Substitutions in a nanobody against a Paenibacillus PqqD family protein

The target is a coenzyme PQQ synthesis D family protein from Paenibacillus: MKYEKNHFVQLRVISGKTYAVHNNDVYLFDEVEEAIWKLIDSDTTEEQIATIISNKYQVPFEEVHQDVREYLTELFHANMIEKVN

The starting binder is this nanobody: QVQLQESGGGLVQAGGSLRLSCAASGNISIRQRMGWYRQAPGKEREFVAGISTAGTPIYADSVKGRFTISRDNAKNTVYLQMNSLKPEDTAVYYCAVFTFRSRGRRDEYSYWGQGTQVTVSS

Backbone model:
Amino acid sequence: MKYEKNHFVQLRVISGKTYAVHNNDVYLFDEVEEAIWKLIDSDTTEEQIATIISNKYQVPFEEVHQDVREYLTELFHANMIEKVN
Amino acid sequence: QVQLQESGGGLVQAGGSLRLSCAASGNISIRQRMGWYRQAPGKEREFVAGISTAGTPIYADSVKGRFTISRDNAKNTVYLQMNSLKPEDTAVYYCAVFTFRSRGRRDEYSYWGQGTQVTVSS
Repeated sequence: MKYEKNHFVQLRVISGKTYAVHNNDVYLFDEVEEAIWKLIDSDTTEEQIATIISNKYQVPFEEVHQDVREYLTELFHANMIEKVN
Repeated sequence: QVQLQESGGGLVQAGGSLRLSCAASGNISIRQRMGWYRQAPGKEREFVAGISTAGTPIYADSVKGRFTISRDNAKNTVYLQMNSLKPEDTAVYYCAVFTFRSRGRRDEYSYWGQGTQVTVSS
């Protein structure tokens, strides 16, 4: 599955922390969540994201892939990302 | 479901050192943090140290510079190296796994171990 970032999500970096603003909601990215967010684009599959994150944090791929899928699903339901056909 | 198994507690003289370990079983999300809380008799449970999957530690002011938290992601294990121990560090130490939600309040969901006693004699 591939996703792309929602055009209306606005990012702010304050004191080294990344915040996303969407529909009057403010989201603080955790360090791992920010790493995943930075990898989301229309040419990158969730499997490719999971591979990069697995190598970065030395966590087994299968566990990372499940966690990445869950987080991407969360972002999709929050309208922060959209599916790419 | 996450299960946490602590070890390494005990009795130590002031100025001594102990190393606590906590092995987690079950699925821990890369978005969850692992850490340590402690509770002395008659006091509320307080935060000691936490560490993210990225390895970034956070310490309570009272232990900063004396305690070091570390994490082995492959083993789902967190360690707390406690140096220069003081009688005030005497408490039951609890391993914890907690969720940091991007939309909301921190620590909304948590799992706790049964605790391990640390006693520091003068």

The site is largely helical, with acidic target residues (Asp30, Glu31, Glu33, Asp67, Glu74) alongside hydrophobic ones (Val32, Tyr57, Val59, Val64). Numbering is sequential along each chain and follows no antibody scheme. All structures and binding effects here are predicted, not measured. Each mutant is made from the template, the best design so far.

Suppose someone swaps in Ala54Met, where the CDR2 alanine rests against target Glu31 and Tyr57. Would that be an upgrade for binding?

Result: No, a large predicted downgrade. No reliable pose emerges, but methionine may fit poorly beside its present binder neighbours.

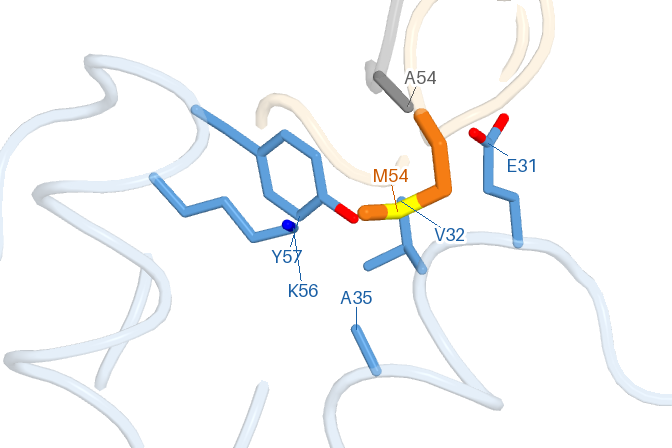
Ala54Met is overlaid near target Glu31 and Tyr57, with the old side chain gray, the new orange and target residues blue. In every panel, a dashed line is a polar contact in that particular model; the text counts only contacts that most of the models share.

In CDR1, Ile30 contacts target Val32, Val59, Val64 and Asp67, and its backbone hydrogen-bonds to that aspartate. Is Ile30Leu predicted to be the better binder?

Result: No, predicted worse. The pose is uncertain, but since leucine is similarly hydrophobic, shape probably matters.

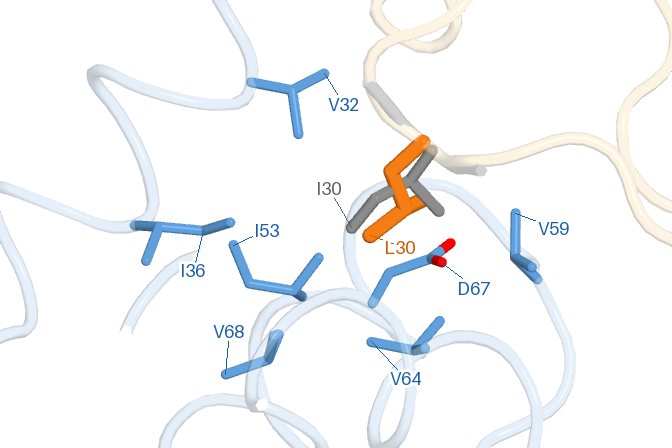
Ile30Leu appears with target Val32, Val59 and Val64.

Binder Ala54 touches target Glu31 and Tyr57, while Thr56 and Arg103 hydrogen-bond to target Glu31 and Tyr27, respectively. Does combining Ala54Met, Thr56Asp and Arg103Leu weaken binding?

Result: Yes, predicted binding falls sharply. The aspartate may repel target Glu31, although Ala54Met is already costly alone.

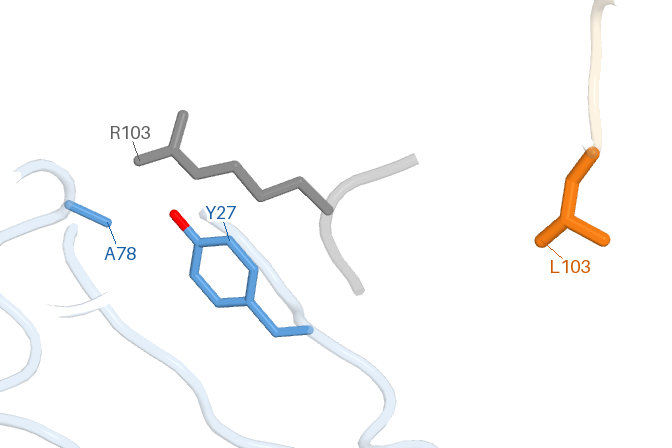
Arg103Leu is overlaid near target Tyr27 and Ala78.

Is Ile30Asn, at the isoleucine lying against the target's valines, deleterious to binding?

Result: Yes, highly deleterious in the prediction. A polar amide probably suits this hydrophobic patch poorly.

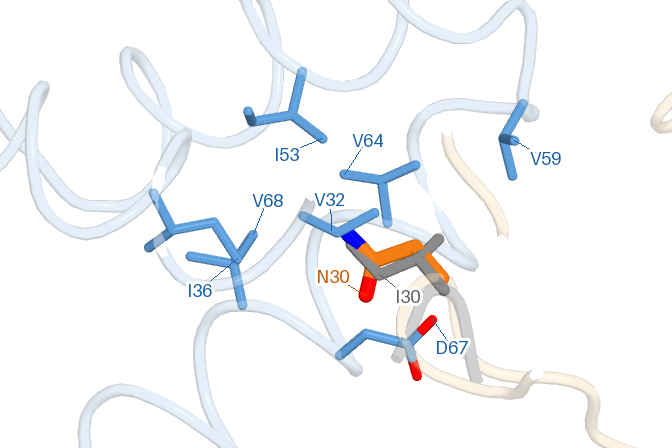
Ile30Asn is overlaid near target Val32, Val59 and Val64.

Binder Ser52 grazes target Glu31, Ala54 meets target Glu31 and Tyr57, and Thr99 has no lasting contact. Would Ser52Asn, Ala54Met and Thr99Arg together be an upgrade?

Result: No, a large computed downgrade. Asparagine does not rescue methionine in this combination, and without a dependable pose the arginine's role is unclear.

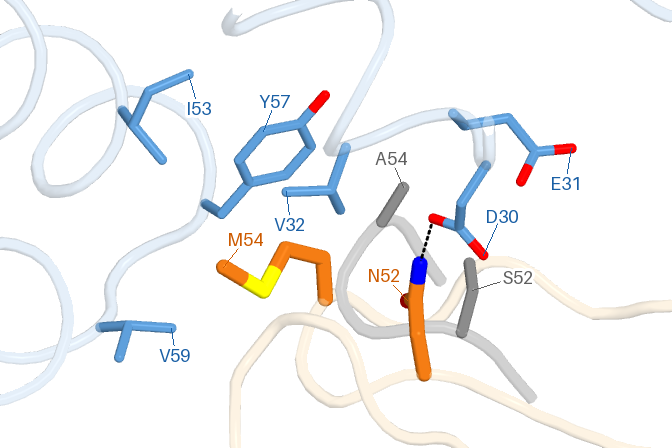
Ala54Met and Ser52Asn appear with target Glu31, Val32 and Tyr57.

In CDR1, Arg31 forms salt bridges with target Glu33 and Glu74 and leans on target Tyr71. Is Arg31Tyr predicted to bind better?

Result: No, predicted far worse. The likely cost is losing a positive charge beside these carboxylates.

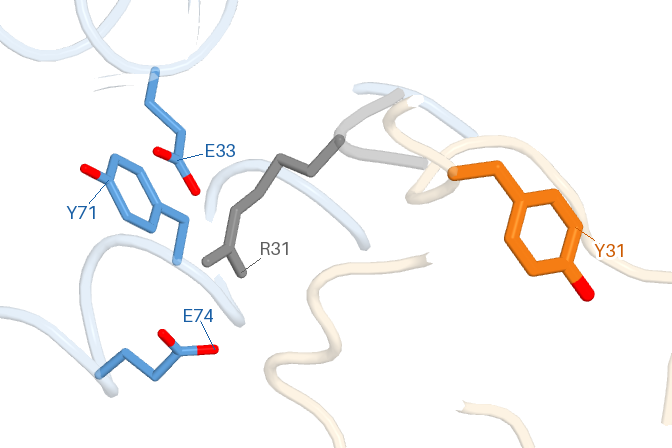
Arg31Tyr is overlaid near target Glu33, Tyr71 and Glu74.

Binder Ile30 meets the target's valines, Ala54 its Glu31 and Tyr57, and Phe100 its Leu28 and Asp30. Do Ile30Tyr, Ala54Asn and Phe100Leu together weaken binding?

Result: Yes, greatly, by prediction. Reshaping several packing side chains may spoil the fit, but none can be blamed individually.

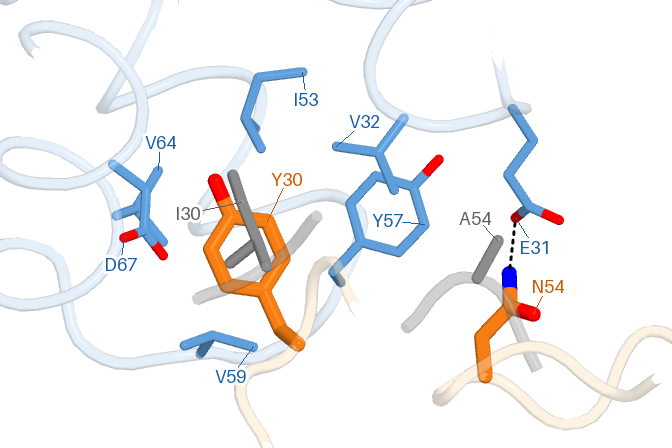
Ile30Tyr and Ala54Asn appear with target Glu31, Val32 and Tyr57.

Binder Asn27 brushes target Gln66, Ile30 covers the target's valines, and Arg31 pairs with its glutamates. Is combining Asn27Ser, Ile30Tyr and Arg31Tyr deleterious?

Result: Yes, it is modelled as deleterious. Lost salt bridges probably contribute, though the contacts do not explain why the drop is milder than with Arg31Tyr alone.

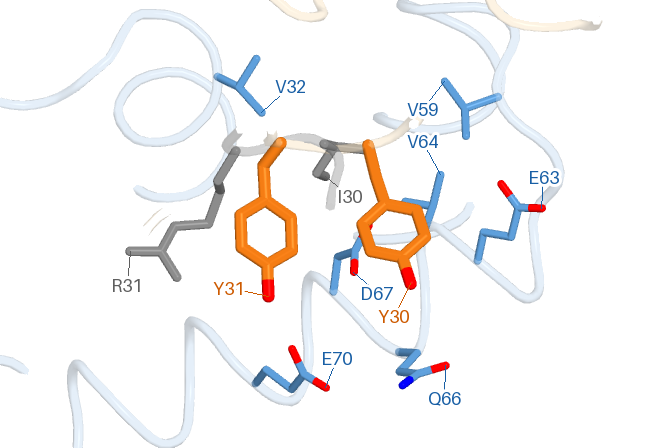
Arg31Tyr and Ile30Tyr are overlaid near target Val32, Val64 and Asp67.

In CDR3, Ser102 shares a backbone-to-backbone hydrogen bond with target Leu28. Suppose someone makes Ser102Thr. Would that be an upgrade?

Result: No, the prediction is more of a wash, and the template stays. Threonine lies against target Leu28 without the hydrogen bond, and binder Phe100 loses contact with target Asp30. Gains and losses may cancel.

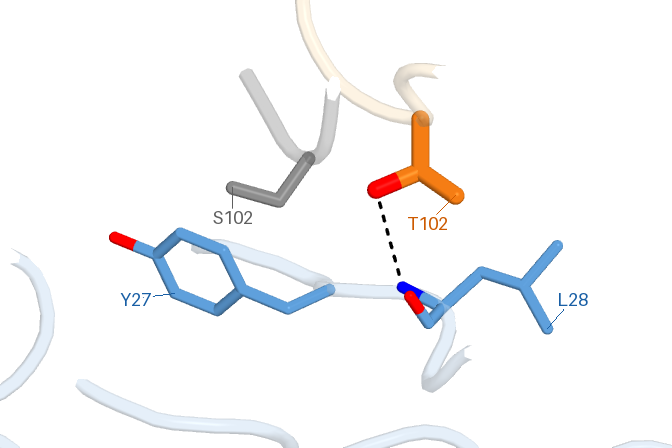
Ser102Thr appears with target Tyr27 and Leu28, the old binder overlaid on the new pose.

Binder Ser29 skims target Asp67, Ile30 contacts that aspartate and the target's valines, and Arg103 engages target Tyr27. Is a mutant with Ser29Asn, Ile30Asp and Arg103Leu the better binder?

Result: No, predicted far worse. A carboxylate in a hydrophobic patch beside target Asp67 is a plausible cause, though it is not tested alone.

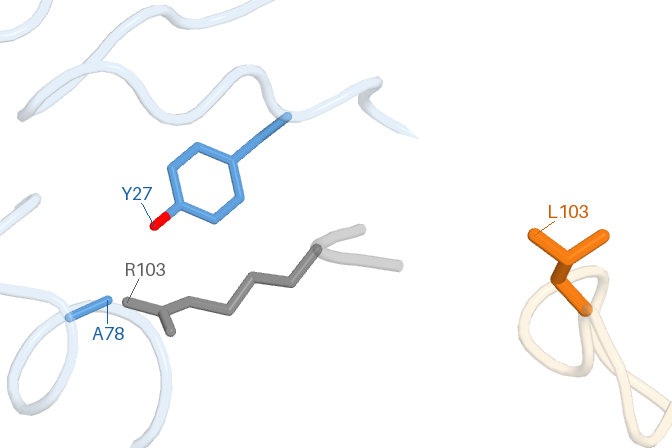
Arg103Leu is superimposed beside target Tyr27 and Ala78.

Binder Asn27 lies near target Gln66, Arg31 pairs with target Glu33 and Glu74, and Ala54 touches target Glu31 and Tyr57. Do Asn27Leu, Arg31Tyr and Ala54Trp together weaken binding?

Result: Yes, computed binding is much weaker. Arg31Tyr could account for this, and tryptophan's bulk may add strain.

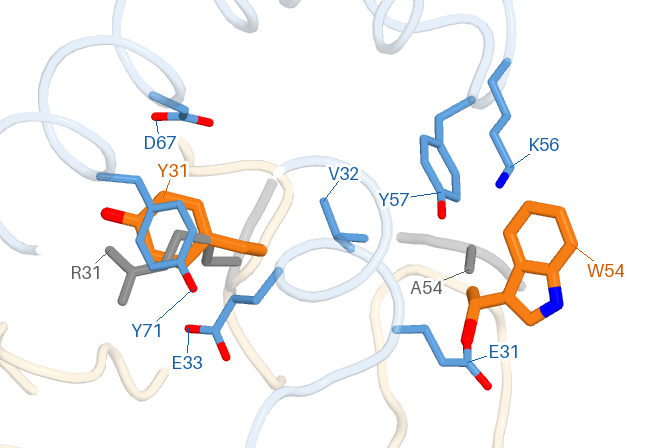
Arg31Tyr and Ala54Trp appear with target Glu33, Tyr57 and Tyr71.

Binder Ala54 and Thr56 both contact target Glu31, while Phe100 rests on target Leu28 and Asp30. Is combining Ala54Leu, Thr56Asp and Phe100Ser deleterious?

Result: Yes, severely so in the prediction. Repulsion from target Glu31 and lost aromatic packing are possible causes, inseparable here from the leucine's effect.

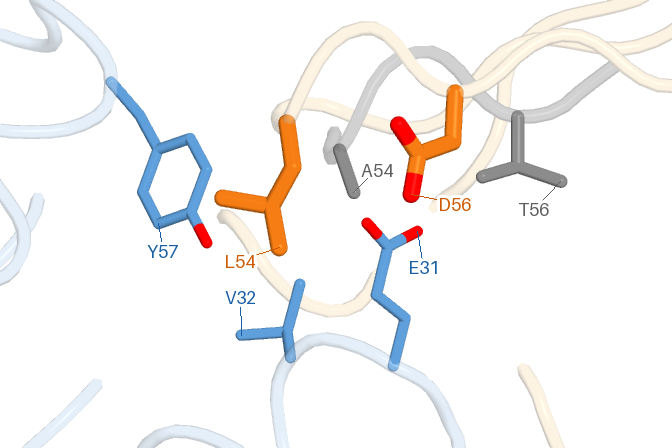
Ala54Leu and Thr56Asp appear with target Glu31, Val32 and Tyr57.

Binder Ser29 grazes target Asp67, Phe100 meets target Leu28 and Asp30, and Arg103 hydrogen-bonds to target Tyr27. Would swapping in Ser29Gln, Phe100Leu and Arg103His be an upgrade?

Result: No, a predicted downgrade. The smaller CDR3 side chains may reach their partners less well, but the pose is too uncertain to tell.

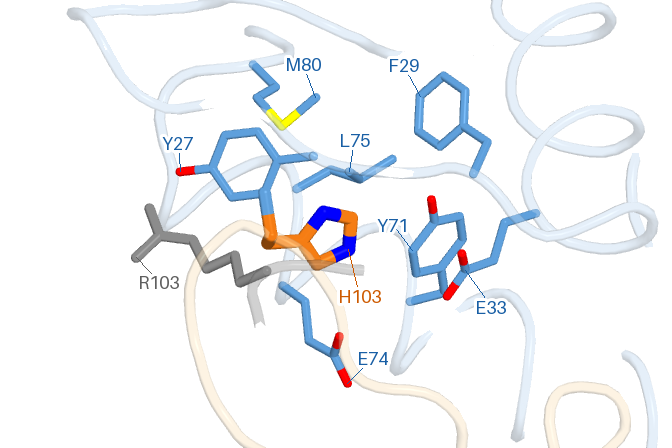
Arg103His appears with target Tyr27, Phe29 and Tyr71.

Binder Arg31 pairs with target Glu33 and Glu74, Ser52 brushes target Glu31, and Ser102 hydrogen-bonds to target Leu28. Is a mutant with Arg31Ala, Ser52Arg and Ser102Asn expected to bind better?

Result: No, predicted far worse. Alanine cannot form the salt bridges, and an arginine elsewhere apparently fails to compensate.

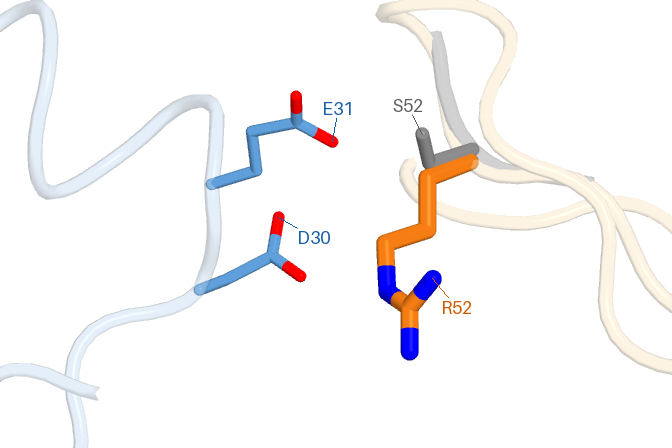
Ser52Arg is overlaid near target Asp30 and Glu31.

Does Asn27Arg, at a CDR1 residue that only just reaches target Gln66, weaken binding?

Result: No, it strengthens predicted binding, and this mutant becomes the template. Arg27 lies against target Gln66, hydrogen-bonds to it and forms a salt bridge with target Asp67. Its reach and charge seem to outweigh the loss of hydrogen bonds from binder Ser102 and Arg103 to target Leu28 and Tyr27.

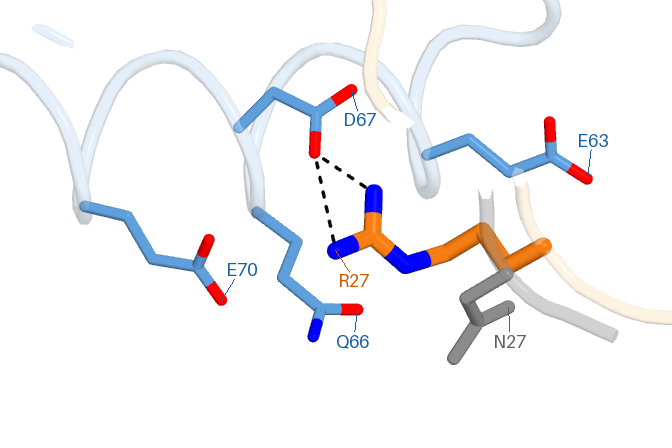
Asn27Arg appears with target Glu63, Gln66 and Asp67.

Binder Arg31 pairs with target Glu33 and Glu74, Arg33 pairs with target Asp30, and Thr56 hydrogen-bonds to target Glu31. Is adding Arg31Asn, Arg33His and Thr56His deleterious?

Result: Yes, strongly deleterious as modelled. Removing both arginines probably undermines the charge match with this acidic surface.

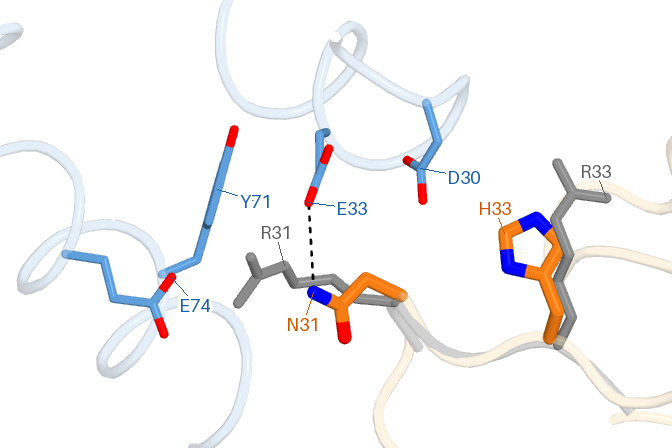
Arg31Asn and Arg33His appear with target Asp30, Glu33 and Glu74.

In CDR2, Ser52 skims target Glu31, Thr53 touches target Tyr57, and Ala54 contacts both. Suppose someone introduces Ser52Asn, Thr53Ile and Ala54Met. Would that be an upgrade?

Result: Yes, a predicted upgrade, and all three substitutions are kept. Asn52 hydrogen-bonds to target Glu31, while binder Ile53 and Met54 retain the old contacts and also reach target Val32. Elsewhere, Arg27 gains a hydrogen bond to the backbone of target Glu63, Thr56 settles against target Glu31, and Ile30 loses target Val59. Methionine fares badly in earlier mutants, even with Asn52, so its value probably depends on context. Binder Ile53 may help, but the presence of Arg27 and absence of Thr99Arg could also matter.

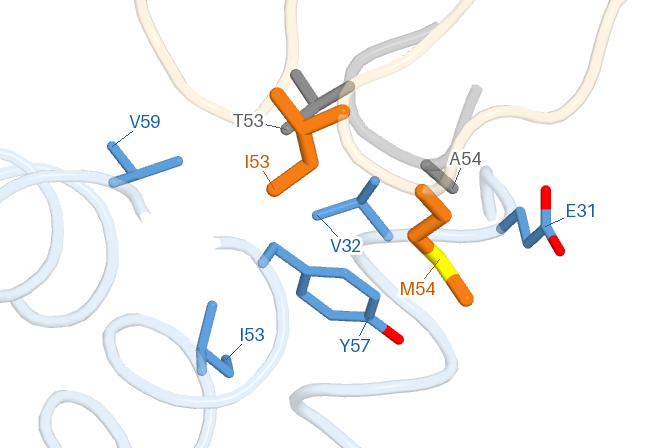
Ala54Met and Thr53Ile appear with target Glu31, Val32 and Tyr57.

The best design carries Asn27Arg, Ser52Asn, Thr53Ile and Ala54Met. It is predicted to bind far better than the start, with moderate confidence in its modelled interface. Its sequence is: QVQLQESGGGLVQAGGSLRLSCAASGRISIRQRMGWYRQAPGKEREFVAGINIMGTPIYADSVKGRFTISRDNAKNTVYLQMNSLKPEDTAVYYCAVFTFRSRGRRDEYSYWGQGTQVTVSS

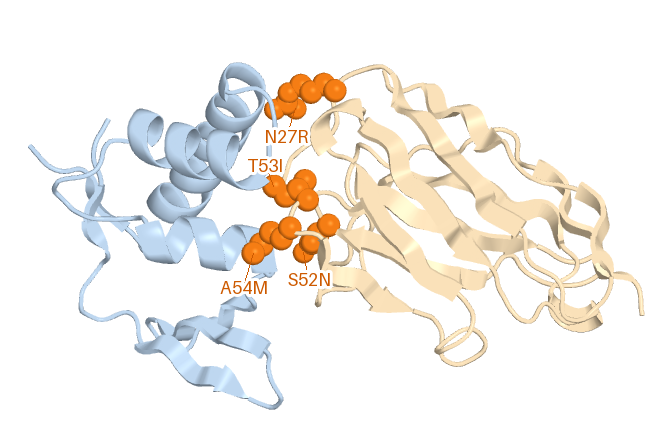
The final complex shows the target in pale blue and the binder in pale orange, with substituted side chains as orange spheres.

The predictions favor a binder that covers the target's hydrophobic patch and meets the nearby acids with positive charge. Binder arginines at 27, 31 and 33 pair with target Asp67, Glu33 and Glu74, and Asp30, respectively. In the final model, CDR3 contributes through Arg101, which also pairs with target Glu33. Isoleucine is preferred at binder position 30, against target Val32 and Val64. Binder Asn52, Ile53 and Met54 are favored as a set, the hydrophobic pair covering target Val32 and Tyr57. Neutral polar side chains add hydrogen bonds, Asn52 and Thr56 to target Glu31 and framework Asn73 to the backbone of target Tyr57.

The predictions argue against replacing binder Arg31, making Ile30 polar or differently branched, and introducing Met54 alone into the starting design. Acidic side chains at binder positions 30 and 56 also look unfavorable, although that evidence comes only from combined substitutions.